An exposed strand poses a double chemical problem for a binder: its backbone needs hydrogen-bond partners, while its side chains, a mix of hydrophobic and charged groups, need compatible neighbors. The site considered here, on an AlpA family transcriptional regulator from Enterobacterales, consisted of short strands and their adjoining loops. The binder was a nanobody.

Target sequence: MESQKLLRLAQVRAKTGLCKSQIYAHMKEKQFPSSIKIGPTAVAWLEQEIDEWINIKISESRGVISN

Starting nanobody: EVQLVESGGGLVQPGRSLTLSCAASGFTGRVIETGWYRQAPGKQRELVAAISGDEIEYIDSVRGRFTISRDNAKNSIYLQMNSLRPEDTALYYCARIDLDEETDEITLYWGQGTQVTVSS

This is the structural model for those sequences.
């Protein structure tokens, strides 16, 4: 049986260091993982997608540093 | 061991009906949302219908044709599919989002899927 861990906004903010407005701005421009609706007024993100996004940002930063 | 077991899929002609069932067992968390998704060949898995608390949601292409229901005593959900079309052909998955109230962890679970084929 398949399962995936979901993160609420507070956990996403803690892992990424982004504020709420930054997260939603990046999502609008398709520069951040899309959320999943988990209730009438609640959303969550797949932890794996958040971790992959973070790894991409680390790689971009290290490319600059390695110069 | 947690399980979601779908059943009721099959091969049917356009315009006919099917009822899908999903039995949940072994879950200790609180259900936040439960519902049906489908995945056609070459396409992404998409929502079909979901129940969150007392709220029910359908995608537009199935509204008026499909009905989701829940039997809490049997820990099961159902999808009544009427007026089936070839476009409804897909592998249908039961999905459940659980909250573990001890840890505040939220987990999305998927069943194995049941195939629905609508063809002449």
């Amino acid at each position: 049986m398949e399962s995936q861990k979901l993160l609420r906004l507070a956990q996403v903010r803690a892992k990424t260091g982004l504020c709420k407005s930054q997260i939603y701005a990046h999502m609008k421009e398709k520069q951040f993982p899309s959320s999943i609706k988990i209730g009438p007024t609640a959303v969550a993100w797949l932890e794996q997608e958040i971790d992959e996004w973070i790894n991409i940002k680390i790689s971009e930063s290290r490319g600059v540093i390695s110069n | 061991e947690v399980q979601l077991v779908e059943s009721g899929g099959g091969l049917v002609q356009p315009g006919r009906s099917l009822t899908l069932s999903c039995a949940a067992s072994g879950f200790t968390g609180r259900v936040i949302e439960t519902g049906w998704y489908r995945q056609a060949p070459g396409k992404q898995r998409e929502l079909v219908a979901a129940i969150s608390g007392d709220e029910i949601e359908y995608i537009d292409s199935v509204r008026g044709r499909f009905t989701i229901s829940r039997d809490n005593a049997k820990n099961s959900i159902y999808l009544q599919m009427n007026s089936l079309r070839p476009e409804d052909t897909a592998l249908y998955y039961c999905a459940r989002i659980d909250l573990d109230e001890e840890t505040d962890e939220i987990t999305l679970y998927w069943g194995q899927g049941t195939q629905v084929t609508v063809s002449s």

All structures and mutational effects described here came from computation, and none was measured in an experiment. Residues are numbered sequentially along each chain, without an antibody numbering scheme.

In the starting model, binder I106 and L108 in CDR3 and framework W110 made backbone-to-backbone hydrogen bonds with target L6, Q4 and E2, respectively. Binder Y109 lay against target M1 and S3, and binder I97 spanned target L6 and I38. Binder I32 also met target I38, while binder R45 and E57 formed salt bridges with target E2 and K37, respectively. Each mutant was compared with the parent sequence, meaning the best design up to that point.

## Mutant 1: E55I

E55I in CDR2 left the ranking essentially unchanged. Glutamate and isoleucine each only grazed target P40, so the added hydrophobic surface apparently found little to cover. The mutation was not kept.

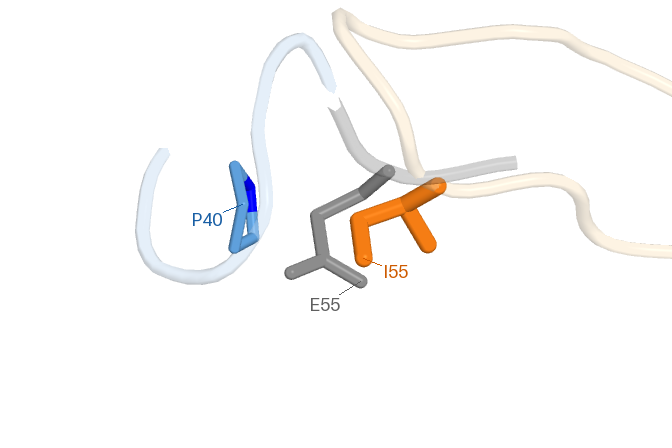
E55I beside target P40, with the old side chain in gray, the new one in orange and the target in blue. Each close-up shows one of several predicted models, with close polar atoms joined by dashes; a bond that most other predictions lack is treated as absent in the text.

## Mutant 2: E33Y

The CDR1 mutation E33Y was computed to be about neutral. Glutamate had made only marginal contact with target K37, whereas tyrosine rested on target I38 and G39. However, binder I32 lost its own contact with target I38, so one interaction may simply have replaced another. The parent sequence stayed the same.

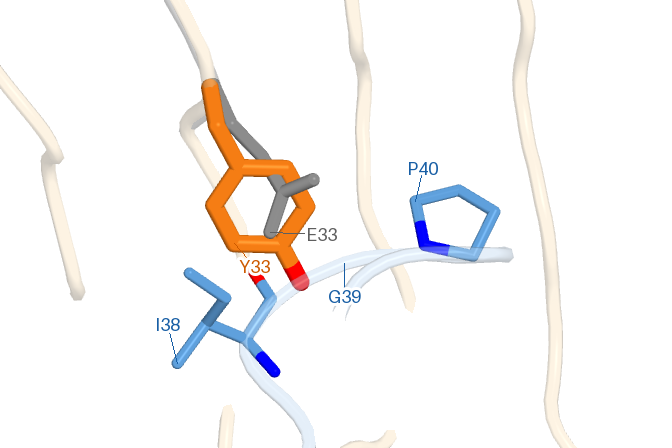
E33Y with target I38, G39 and P40, the old binder superimposed on the new pose.

## Mutant 3: I106K

With I106K in CDR3, predicted binding was far weaker. Isoleucine had paired with the backbone of target L6 and packed against target L6 and R8, but the lysine mutant could not be placed reliably. A positive charge between a leucine and an arginine probably incurred both desolvation and repulsion. Isoleucine was retained.

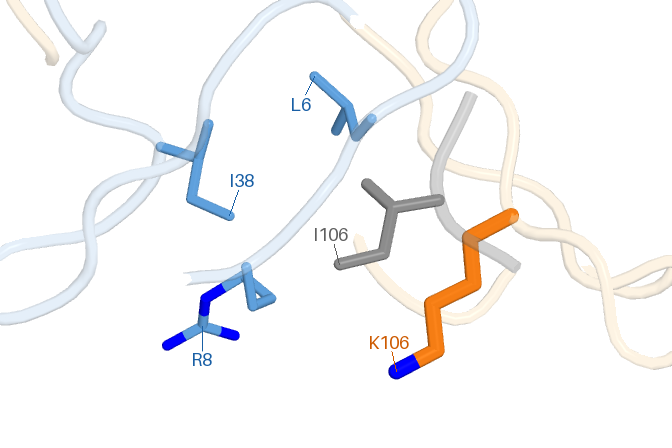
I106K with target L6, R8 and I38.

## Mutant 4: I32L/I106W

I32L/I106W, spanning CDR1 and CDR3, ranked higher and became the parent sequence. Tryptophan preserved the backbone bond and the packing on target L6 and R8, and extended to target I38 and A44. Binder L32 lacked the steady contact that I32 had made with target I38. Elsewhere, binder D104 gained a salt bridge and a backbone hydrogen bond with target R8, while binder R45 lost its salt bridge. Wider coverage by the indole ring was a plausible cause, but neither mutation was tested alone.

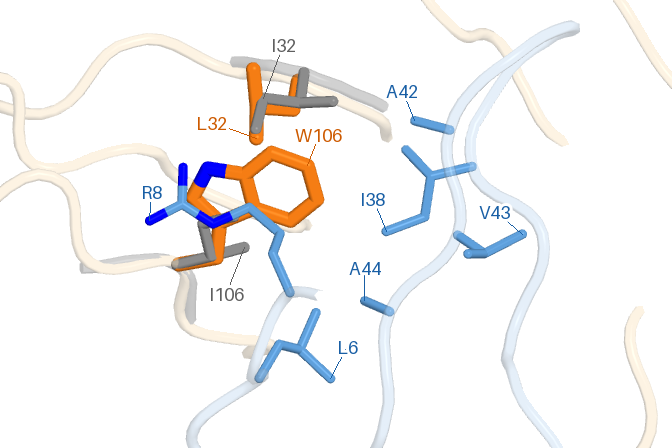
I32L/I106W with target L6, R8, I38 and A42 to A44.

## Mutant 5: Y109Q

Predicted affinity fell sharply with Y109Q in CDR3. Tyrosine had packed against target M1 and S3; glutamine still reached the former and hydrogen-bonded to the latter. Yet binder V2 lost its packing on target M1, as did binder W110 on target E2. The new hydrogen bond seemingly could not replace a ring that helped seat the target's N-terminus, and tyrosine stayed.

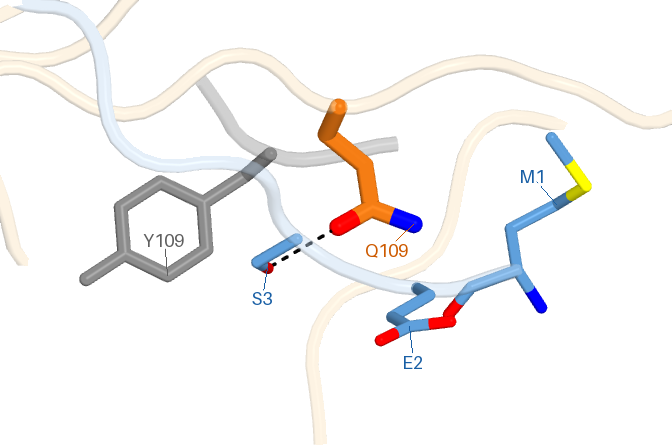
Y109Q beside target M1, E2 and S3.

## Mutant 6: W106Q

W106Q was computed to be strongly unfavorable. Where tryptophan had covered target L6, R8, I38 and A44, glutamine yielded no dependable model of the complex. Because glutamine is uncharged, this suggested that the trouble with lysine had gone beyond repulsion, and that the position needed a hydrophobic side chain. The mutant was discarded.

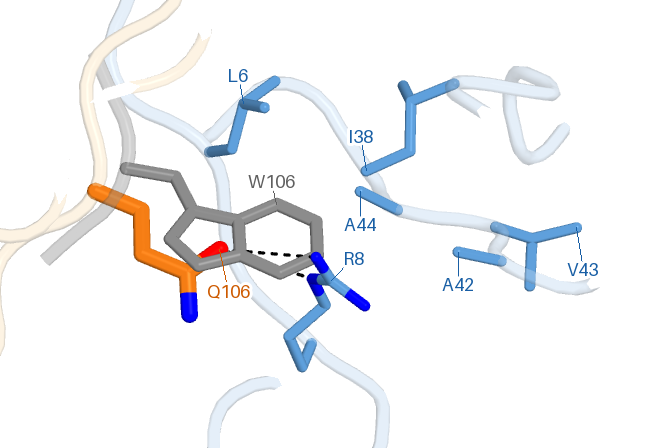
W106Q with target L6, R8, I38 and A42 to A44.

## Mutant 7: S52F/W106I

S52F/W106I was superior by the score, and both mutations were carried forward. In CDR2, serine had scarcely reached target I38 and G39, whereas phenylalanine packed along target K37, I38 and G39. Restoring binder I106 kept the interactions with target L6 and R8 but gave up tryptophan's wider reach, and binder D104 lost its bonds to target R8. The new CDR2 packing probably outweighed these losses, although the two mutations were not separated.

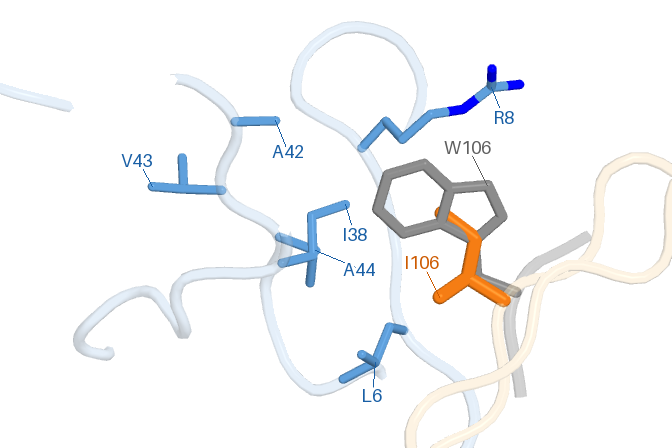
W106I with target L6, R8, I38 and A42 to A44.

## Mutant 8: L32V/D104Y

The double mutant L32V/D104Y ranked far lower and was dropped. Valine at binder position 32, like leucine, only brushed target I38, and neither aspartate nor tyrosine at CDR3 position 104 held a steady target contact. Binder E57 even gained packing against target K37. The contacts did not explain this result.

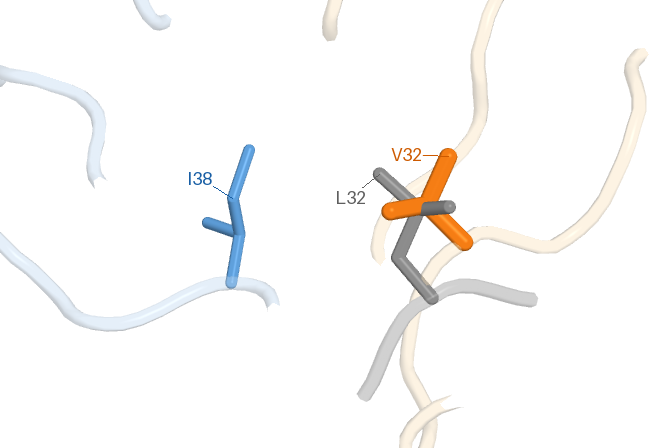
L32V beside target I38.

## Mutant 9: L32I/Y109I

L32I/Y109I made predicted binding much weaker, and neither mutation was kept. Binder position 32 remained at the fringe of target I38. At position 109, tyrosine's packing gave way to glancing contacts with target M1, E2 and S3, and binder framework L4 lost contact with target M1. Removal of the ring was the likelier cause, given Y109Q, but a contribution from L32I could not be excluded.

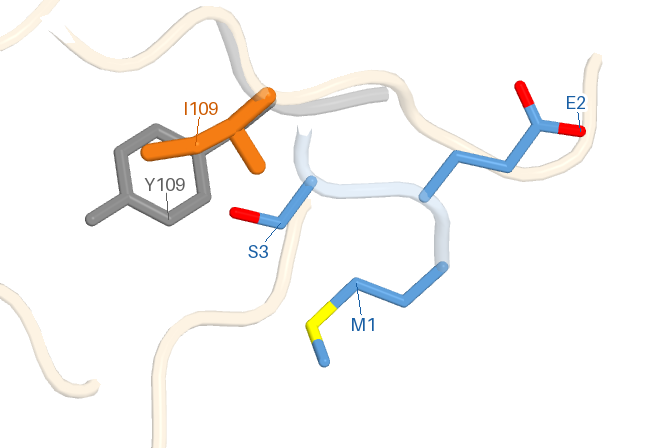
Y109I beside target M1, E2 and S3.

## Mutant 10: L108F

L108F in CDR3 was inferior by the score. Both residues paired with the backbone of target Q4 and packed against target L6. Nearby, binder W110 traded its hydrogen bond to target Q4 for packing on target S3 and Q4, and binder L4 lost contact with target M1. The bulkier ring may have disturbed its neighbors, and leucine was retained.

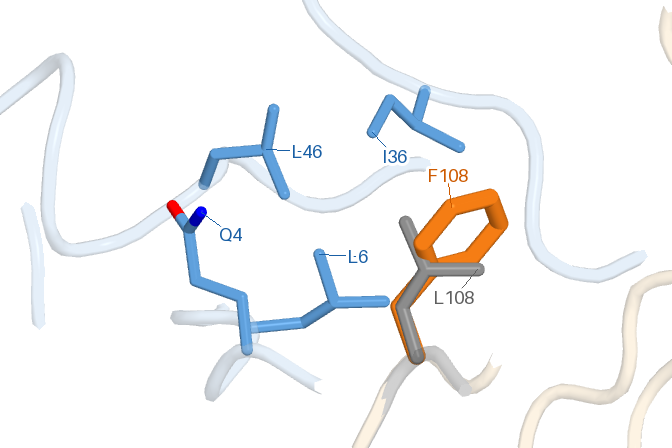
L108F among target Q4, L6, I36 and L46.

## Mutant 11: I106K

I106K, now made in the parent sequence carrying L32 and F52, again caused predicted affinity to fall steeply. Isoleucine's contacts with target L6 and R8 gave way to a complex too uncertain to interpret. The added CDR2 packing apparently could not compensate for a charge at this position, and the mutation was rejected.

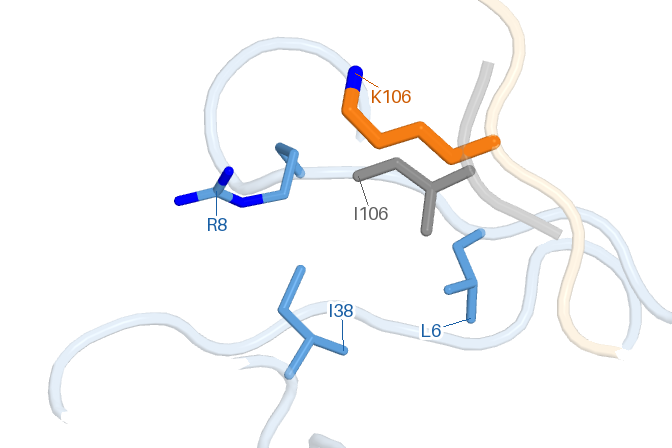
I106K beside target L6, R8 and I38.

## Mutant 12: L108D

L108D ranked far below the parent sequence and was set aside. Leucine had bonded to the backbone of target Q4 while covering target L6; with aspartate, no reliable binding mode emerged. A short carboxylate is costly to remove from water and was presumably a poor partner for this hydrophobic surface.

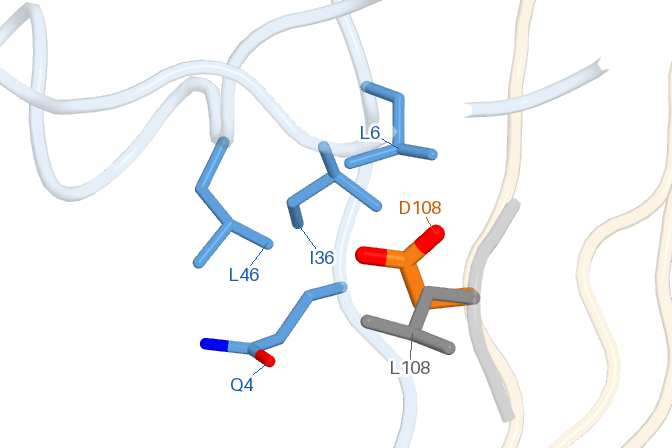
L108D superimposed on the earlier design's pose, with target Q4, L6, I36 and L46.

## Mutant 13: E33K

The charge reversal E33K was computed to be favorable and entered the parent sequence. Glutamate had only skimmed target K37 and I38, whereas lysine donated a hydrogen bond to the backbone of target K37. Placing one lysine near another can look unpromising, but a backbone carbonyl accepts hydrogen bonds whatever its residue's charge. That bond, which glutamate could not supply, probably accounted for the gain.

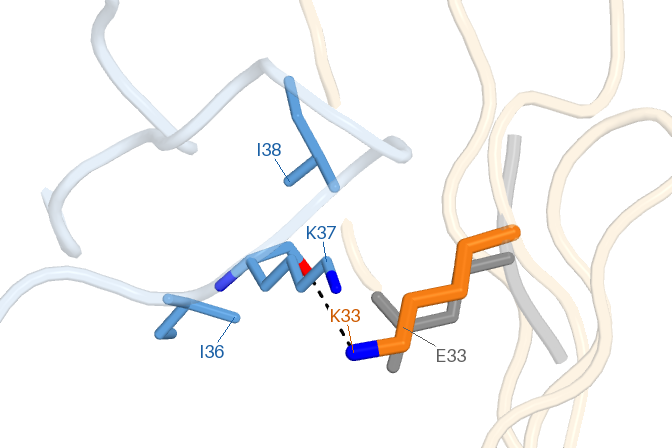
E33K with target I36, K37 and I38.

## Mutant 14: F52I

Predicted affinity rose with F52I, which was carried forward. Phenylalanine had by now settled against target K37, G39 and P40, while isoleucine covered target K37, I38 and G39. Binder L32 also gained packing on target I38, although binder E55 and E105 lost theirs on target P40 and K5, respectively. The smaller, branched side chain may have let CDR1 and CDR2 close more snugly around target I38.

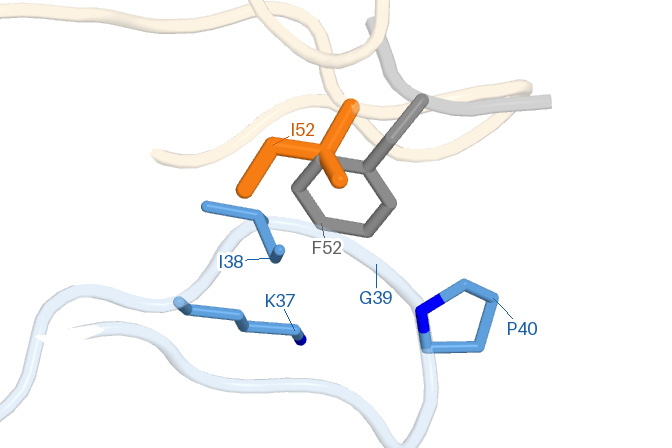
F52I along target K37, I38, G39 and P40.

## Mutant 15: K33D

K33D weakened predicted binding. The hydrogen bond to the backbone of target K37 disappeared, and aspartate lay only at the margin of target I36 and K37. This supported the inference that binder position 33 benefited from a long, flexible donor. Lysine was kept.

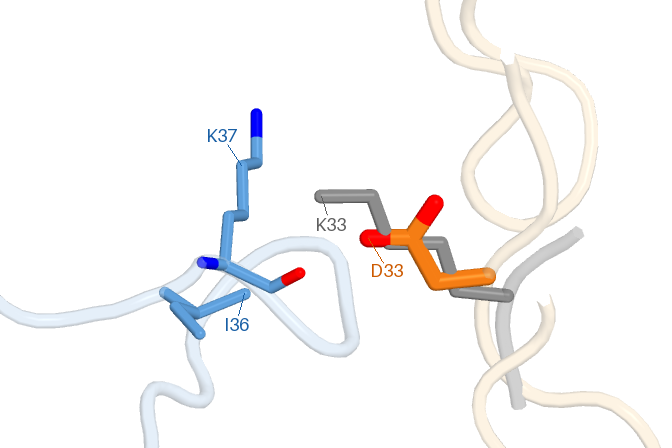
K33D beside target I36 and K37.

## Mutant 16: K33Y/E55K

K33Y/E55K ranked lower and was not adopted. Tyrosine hardly met target K37 and did not reproduce lysine's bond to its backbone. Binder E55 had formed a salt bridge with target K37 in this parent sequence, and the mutation put a like charge there instead. Either change could have been costly, and their shares remained unresolved.

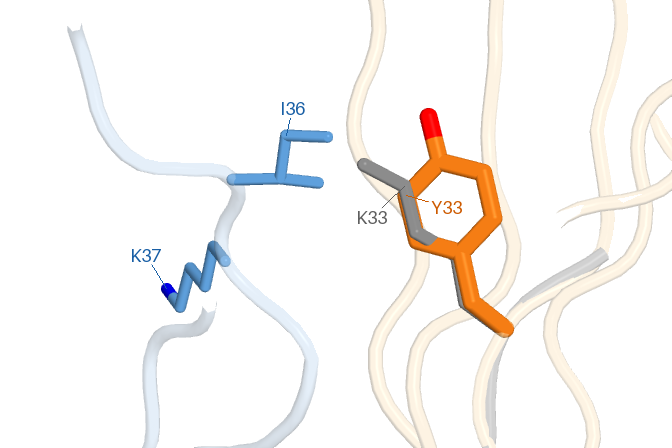
K33Y beside target I36 and K37.

## Mutant 17: I106M/Y109M

The CDR3 pair I106M/Y109M was computed to be unfavorable. Binder M106 kept isoleucine's interactions and also reached target I38, while binder L32 lost its packing on that residue. Binder M109 retained tyrosine's contact with target S3 but not with target M1. The result fitted the earlier removals of the ring, though it could not be assigned to one mutation. The parent sequence was unchanged.

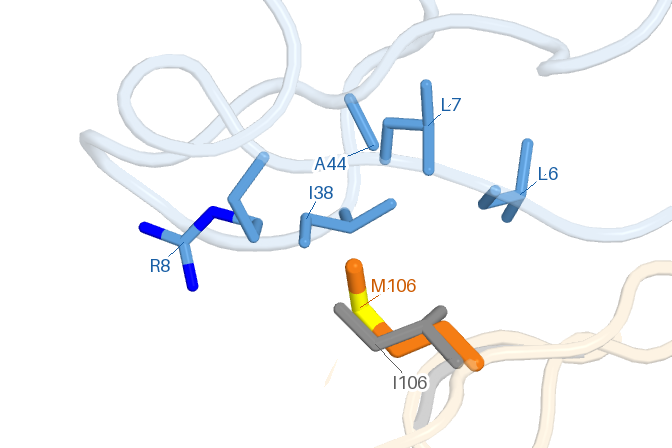
I106M with target L6, L7, R8, I38 and A44.

## Mutant 18: L108I

With L108I, predicted affinity stayed about level. Isoleucine preserved the backbone bond to target Q4 and the contact with target L6, and added packing against target Q4. The site seemed to accept either aliphatic isomer, and leucine remained in place.

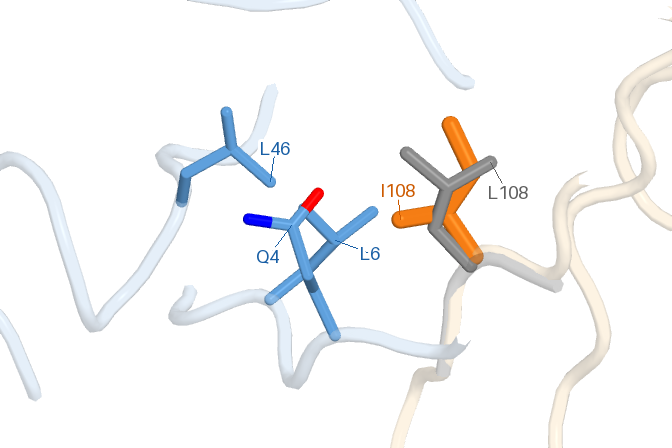
L108I among target Q4, L6 and L46.

## Mutant 19: L108F

L108F, repeated in the parent sequence carrying K33 and I52, ranked lower and was not kept. Phenylalanine maintained leucine's interactions and reached target L46 as well, but binder W110 again lost its hydrogen bond to target Q4. The same loss in both backgrounds suggested that the ring was accommodated at its neighbor's expense.

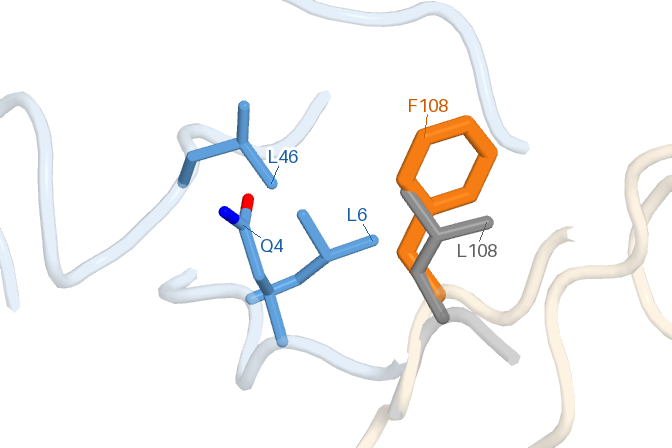
L108F among target Q4, L6 and L46.

## The resulting design

The best design overall was mutant 14, which differed from the start by I32L/E33K/S52I. It ranked far higher than the starting nanobody, and its interface was predicted with confidence.

Final sequence: EVQLVESGGGLVQPGRSLTLSCAASGFTGRVLKTGWYRQAPGKQRELVAAIIGDEIEYIDSVRGRFTISRDNAKNSIYLQMNSLRPEDTALYYCARIDLDEETDEITLYWGQGTQVTVSS

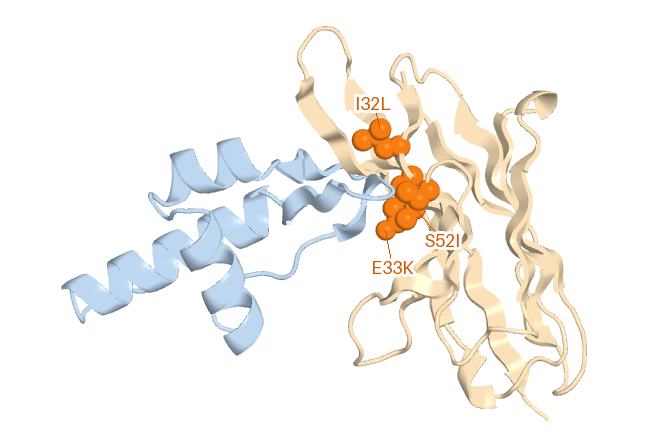
The whole final complex, with the target in pale blue, the binder in pale orange and the side chains that differ from the start as orange spheres.

The predictions favored a binder whose positions 106, 108 and 110 paired with the backbone of the target's N-terminal segment. Position 106 called for a hydrophobic side chain, such as isoleucine or tryptophan, against target L6 and R8. Position 108 suited leucine or isoleucine, and position 109 did best with tyrosine over target M1 and S3.

Around target K37 to G39, the models favored hydrophobic packing from binder position 52, with isoleucine preferred to phenylalanine, and a lysine at position 33 to reach the target backbone. Binder L32 and I97 completed the packing on target I38, while binder E55 and E57 matched the charge of target K37.

The predictions argued most strongly against lysine or glutamine at binder position 106, aspartate at 108 and glutamine at 109. Phenylalanine at 108 and an acidic residue at 33 carried smaller penalties, and every mutant lacking the tyrosine at 109 ranked below its parent sequence.